# A nanobody interface on a rubrerythrin family protein

The binder covers a mixed surface of helices and loops on its target, a rubrerythrin family protein from Candidatus Lokiarchaeota archaeon. All structures and binding effects described here are computed, and only experiments could confirm them.

Target sequence, possibly a single domain: MSVVIENLKEALNGESNAKRKYELYAEKAMEENHPEIAHLFKAVSFAESIHIKNHTRALSLLIDSEANLDEFVHVDEVALREKIGDTVSNLEDAIEGETYETKQMYKQFEKNAKSLGNEVAELSFSLARDAEEVHADLFSTYSKHLTKGKSIAKRKIYVCKICGNVEFEEPPENCPVCDHSKTFFEEIDTPN

Starting nanobody: EVQLVESGGGLVQPGGSLRLSCTTSTSISSFNIIGWYRQAPGKQRELVASITSAGRINYADSMKGRFTISRDNARNTVFLEMNNLTTEDTAVYYCNAKYLTPDFTVTNYWGQGTQVTVSS

Residues are numbered sequentially along each chain, without an antibody numbering scheme. On the target, helices supply a nonpolar patch around Val120 and Leu123 and charged residues such as Arg57, Glu110, Arg129 and Asp130, while a loop presents Pro176 to His180. Each design alters the best design so far and is compared with it.

## CDR3 between Arg57 and His180

The first design, L100V + T105E, is predicted to strengthen binding, and both changes are carried forward. Binder Glu105 forms a salt bridge with target Arg57, where threonine had no lasting contact. Val100 keeps the backbone hydrogen bond to target His180 but leaves Leu123, which binder Phe104 now reaches along with Ser124. Either the charge pair or the repacking could underlie the gain.

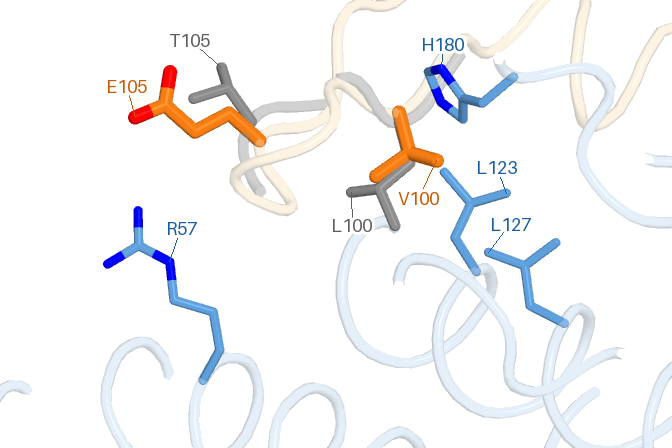
L100V + T105E near target Arg57, Leu123 and His180, with old side chains gray, new ones orange and target residues blue. Each close-up shows one of several predicted models, with close polar atoms joined by dashes; a bond that most other predictions lack is treated as absent in the text.

With Y99L + F104L, predicted binding is much weaker. Binder Leu99 loses the tyrosine's contact with target His180. Leu104 retains target Asn54 and Val120 and adds Arg57, but gives up Leu123, Ser124 and Leu127, suggesting that it cannot span the ring's site. The salt bridge from binder Glu105 also disappears.

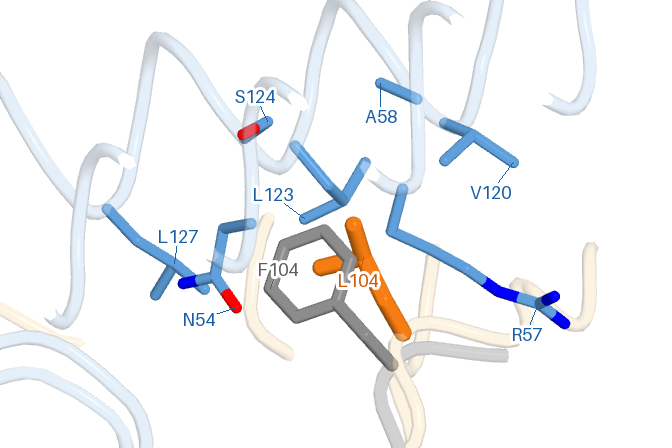
F104L with target Asn54, Val120, Leu123, Ser124 and Leu127.

S53V + F104P ranks far worse and yields no reliable binding geometry. In CDR2, valine removes the hydroxyl of Ser53, a residue that hydrogen-bonds to the backbone of target Val177. Proline replaces the ring and constrains the CDR3 backbone. Either could be responsible.

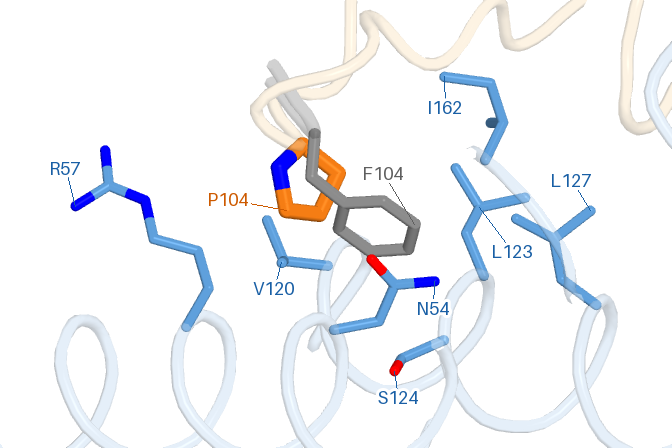
F104P with target Asn54, Val120, Leu123 and Leu127.

T101N + F104I is predicted to destabilize the complex severely, again leaving its arrangement uncertain. Binder Thr101 only grazes target His180, so losing the well-engaged Phe104 is the likelier cause, though the changes are not separated.

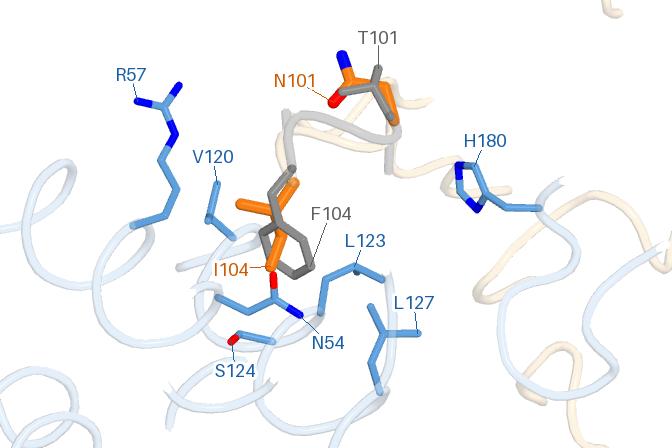
T101N + F104I near target Val120, Leu123, Leu127 and His180.

## CDR1, CDR2 and CDR3 around Asp130 and Asp179

For S30T + V100I, the modelled interaction gets much weaker, and the binder cannot be placed with confidence. In the best design so far, Ser30 in CDR1 just brushes target Asp179, and Val100 bonds to His180 through its backbone. Each change adds only a methyl group, and these contacts do not explain the loss.

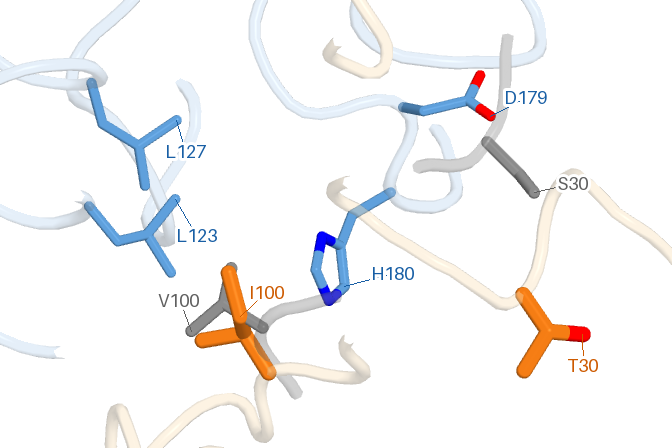
S30T + V100I with target Leu123, Leu127, Asp179 and His180.

S30T + A54S ranks far worse. Binder Thr30 remains marginal at target Asp179. Where binder Ala54 rested against target Asp130, serine forms a hydrogen bond, but binder Thr52 loses its own bond to that residue. The hydroxyls may compete for one carboxylate, although S30T, shared with the previous design, could also be at fault.

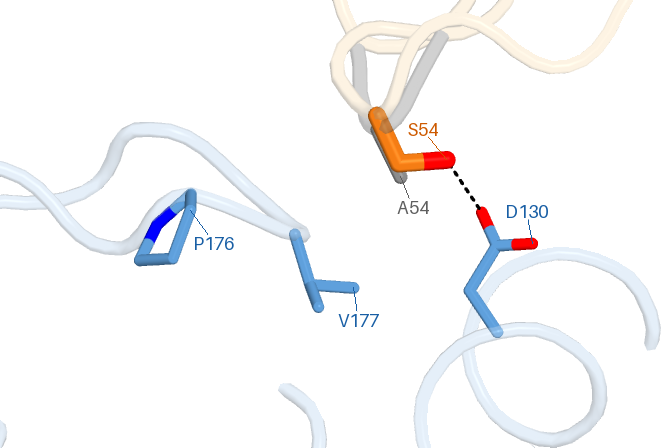
A54S beside target Asp130, Pro176 and Val177.

T52K + Y99N is predicted to weaken binding greatly. Binder Lys52 trades threonine's hydrogen bond for salt bridges to target Glu110 and Asp130 and a hydrogen bond to Ser126, while approaching the positive Arg129. Binder Arg56 loses its Glu110 bridge and a Ser126 bond, turning to target Glu133, so lysine seems to displace an existing partner. Binder Asn99 also leaves target His180.

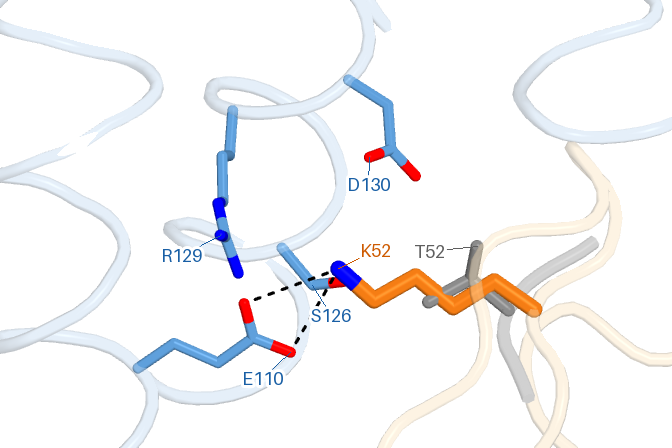
T52K among target Glu110, Ser126, Arg129 and Asp130.

Predicted binding is far weaker for R56A + F104M, which has no dependable modelled arrangement. Alanine cannot reproduce the salt bridges from binder Arg56 to target Glu110 and Asp130, or its hydrogen bonds to Ser126. Methionine simultaneously replaces the rigid ring with a flexible chain, so the loss cannot be apportioned.

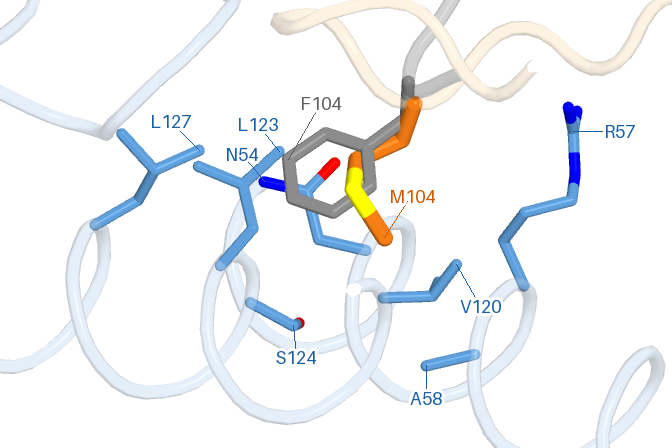
F104M with target Asn54, Val120, Leu123 and Leu127.

N58T + F104L is predicted to destabilize the complex. Binder Thr58 loses asparagine's hydrogen bond to target Arg129, and Leu104 again misses target Leu123 and Leu127. The penalty is smaller than with Y99L + F104L, so the accompanying change seems to matter too.

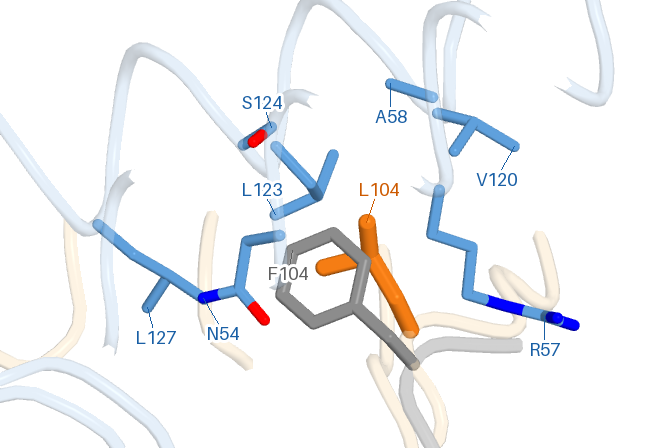
F104L among target Arg57, Val120, Ser124 and Leu127.

## CDR3 along the target helices

P102S + F104V ranks much worse. Binder Pro102 lies against target His180 and Phe184, whereas serine keeps only Phe184 and probably loosens the loop. Val104 contacts only target Arg57, apparently too short to reach the nonpolar patch.

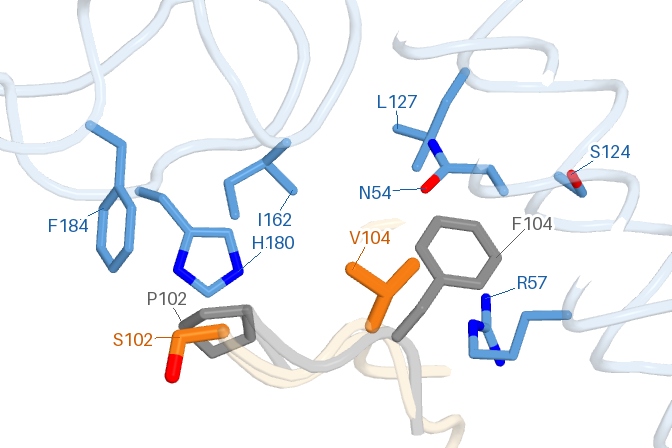
P102S + F104V with target Arg57, Leu127, His180 and Phe184.

With F104L + V106I, the modelled interaction weakens sharply. Binder Ile106 keeps valine's contacts with target Glu119, Val120 and Leu123, but Leu104 loses Ser124 and Leu127. Binder Ile33 also lifts off target Glu122 and Leu123, and Thr52 loses its bond to target Asp130, suggesting a wider shift in fit.

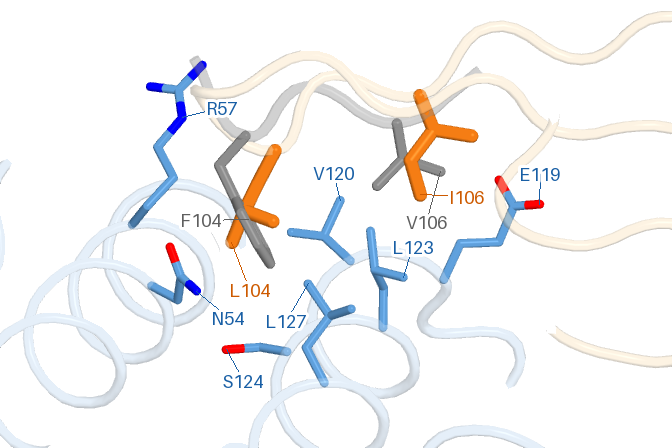
F104L + V106I with target Glu119, Val120, Leu123 and Leu127.

Y99R + D103E is predicted to stabilize the complex and becomes the best design so far. Binder Arg99 gives up target His180 and only skims Leu123, while Glu103, like aspartate, has little contact with target Arg57. Binder Phe104 gains a backbone hydrogen bond to Arg57. The new side chains' contacts do not explain the improvement, but the tyrosine's contact with His180 appears dispensable.

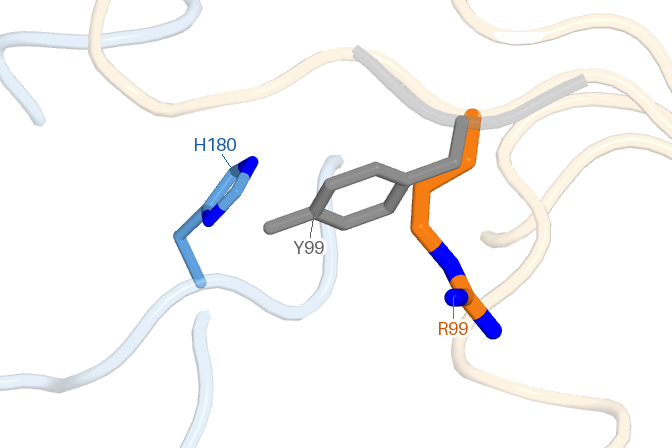
Y99R near target His180.

V100S + F104D is predicted to weaken binding substantially. Binder Ser100 adds a hydrogen bond to target His180 and touches Leu123, but Asp104 keeps only a contact with target Arg57. A small, charged side chain probably suits the mostly nonpolar site poorly.

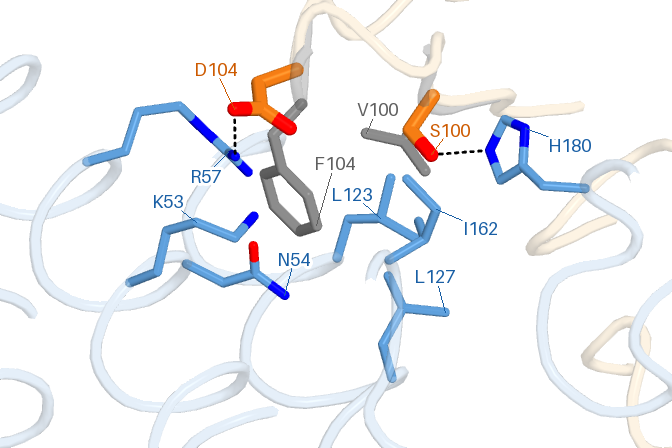
V100S + F104D with target Arg57, Leu123, Leu127 and His180.

## Flanking contacts at Glu119, Glu122 and Arg129

S29V + K98N leaves predicted binding about the same and is not retained. Binder position 29 stays peripheral to target Asp179. Asn98 exchanges lysine's contacts with target Glu119 and Glu122, including the Glu122 salt bridge, for contact with Leu123. That bridge may contribute little, or new contacts, such as binder Asn32 against target Leu127, may compensate.

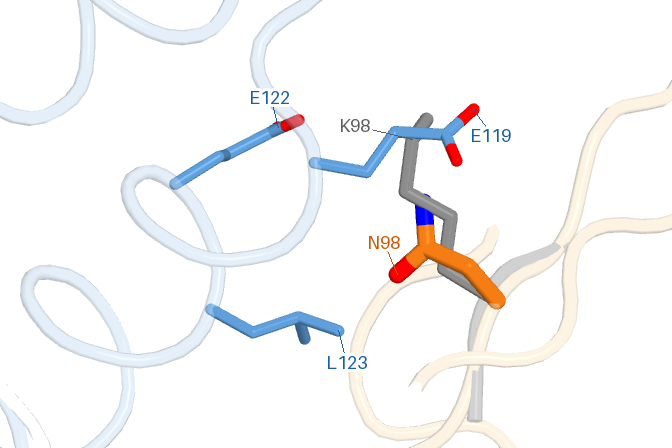
K98N beside target Glu119, Glu122 and Leu123.

Predicted binding is weaker with S29H + V106L. Binder His29 hardly engages target Asp179, and Leu106 keeps target Glu119 and Val120 but loses Leu123. Hydrogen bonds from binder Phe104 to target Arg57 and from binder Ser53 to target Val177 also vanish. The larger leucine may disturb how CDR3 sits.

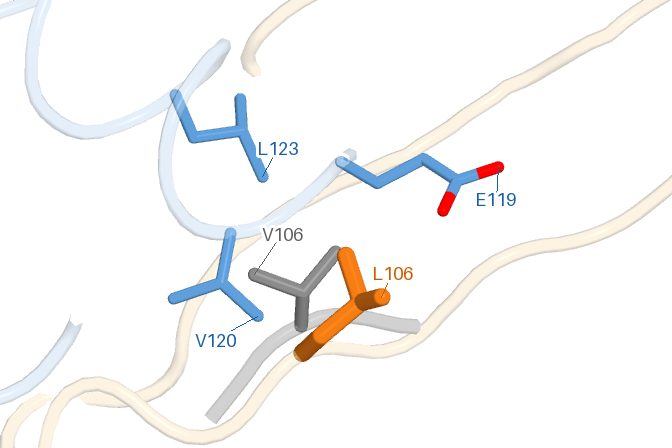
V106L with target Glu119, Val120 and Leu123.

I28V + N58D ranks better, and both changes are kept. Neither isoleucine nor valine at binder position 28 contacts the target steadily. Binder Asn58 has by now lost its stable contact, whereas Asp58 forms a salt bridge with target Arg129, despite the nearby negative charge of Glu110. Binder Ala54 also gains a hydrogen bond, backbone to backbone, with target Val177. The charge pair is a plausible, though not isolated, source of the gain.

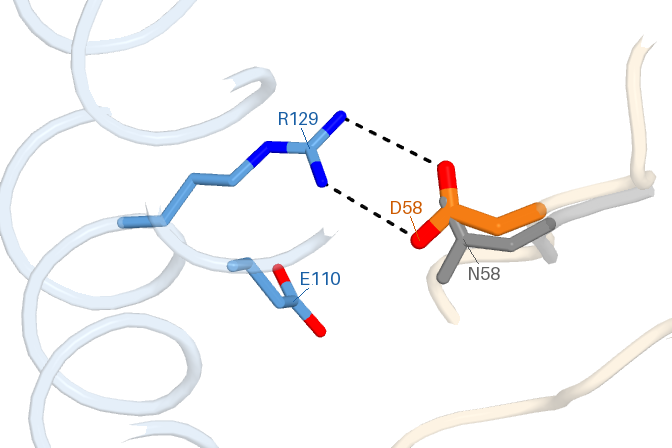
N58D with target Glu110 and Arg129.

## The complete interface

The best design overall carries I28V + N58D + Y99R + L100V + D103E + T105E. It ranks far better than the start, and its interface is predicted with confidence. In this model, binder Val100 touches target Leu123, Glu103 makes a backbone hydrogen bond to target Arg57, and the earlier Glu105 salt bridge is no longer evident.

Final nanobody: EVQLVESGGGLVQPGGSLRLSCTTSTSVSSFNIIGWYRQAPGKQRELVASITSAGRIDYADSMKGRFTISRDNARNTVFLEMNNLTTEDTAVYYCNAKRVTPEFEVTNYWGQGTQVTVSS

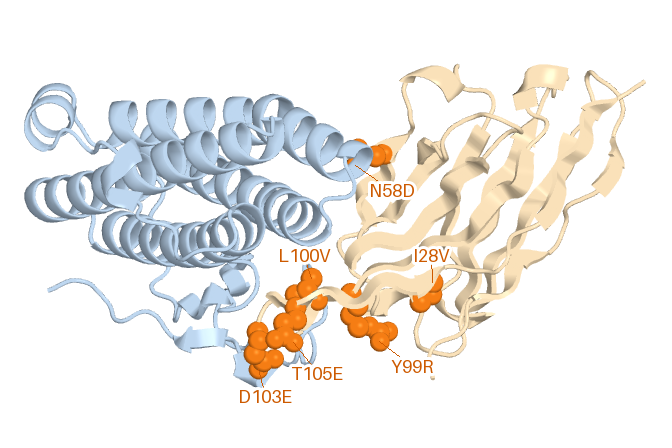
The whole final complex, with the target pale blue, the binder pale orange and side chains that differ from the start as orange spheres.

## What the target wants from a binder

The predictions favor phenylalanine at binder position 104, spanning target Asn54, Val120, Leu123, Ser124 and Leu127. Every design replacing it ranks worse, although each includes a second change. Around it, they favor compact nonpolar residues: binder Val106 on the helical patch, and Val100 and Pro102 by target His180.

In CDR2, the favored arrangement has binder Arg56 bridging target Glu110 and Asp130, Thr52 hydrogen-bonding to Asp130, and an acidic residue at binder position 58 facing target Arg129. The small binder residues Ser53 and Ala54 meet the backbone of target Val177. In CDR3, Arg99 and glutamates at 103 and 105 accompany predicted gains, but their individual roles are unresolved.

The predictions argue against aliphatic or acidic replacements for binder Phe104, larger side chains at 106, and new groups that compete for target Asp130. Threonine at binder position 30 is also suspect. An added hydrogen bond or salt bridge appears to offer little when it displaces an existing one.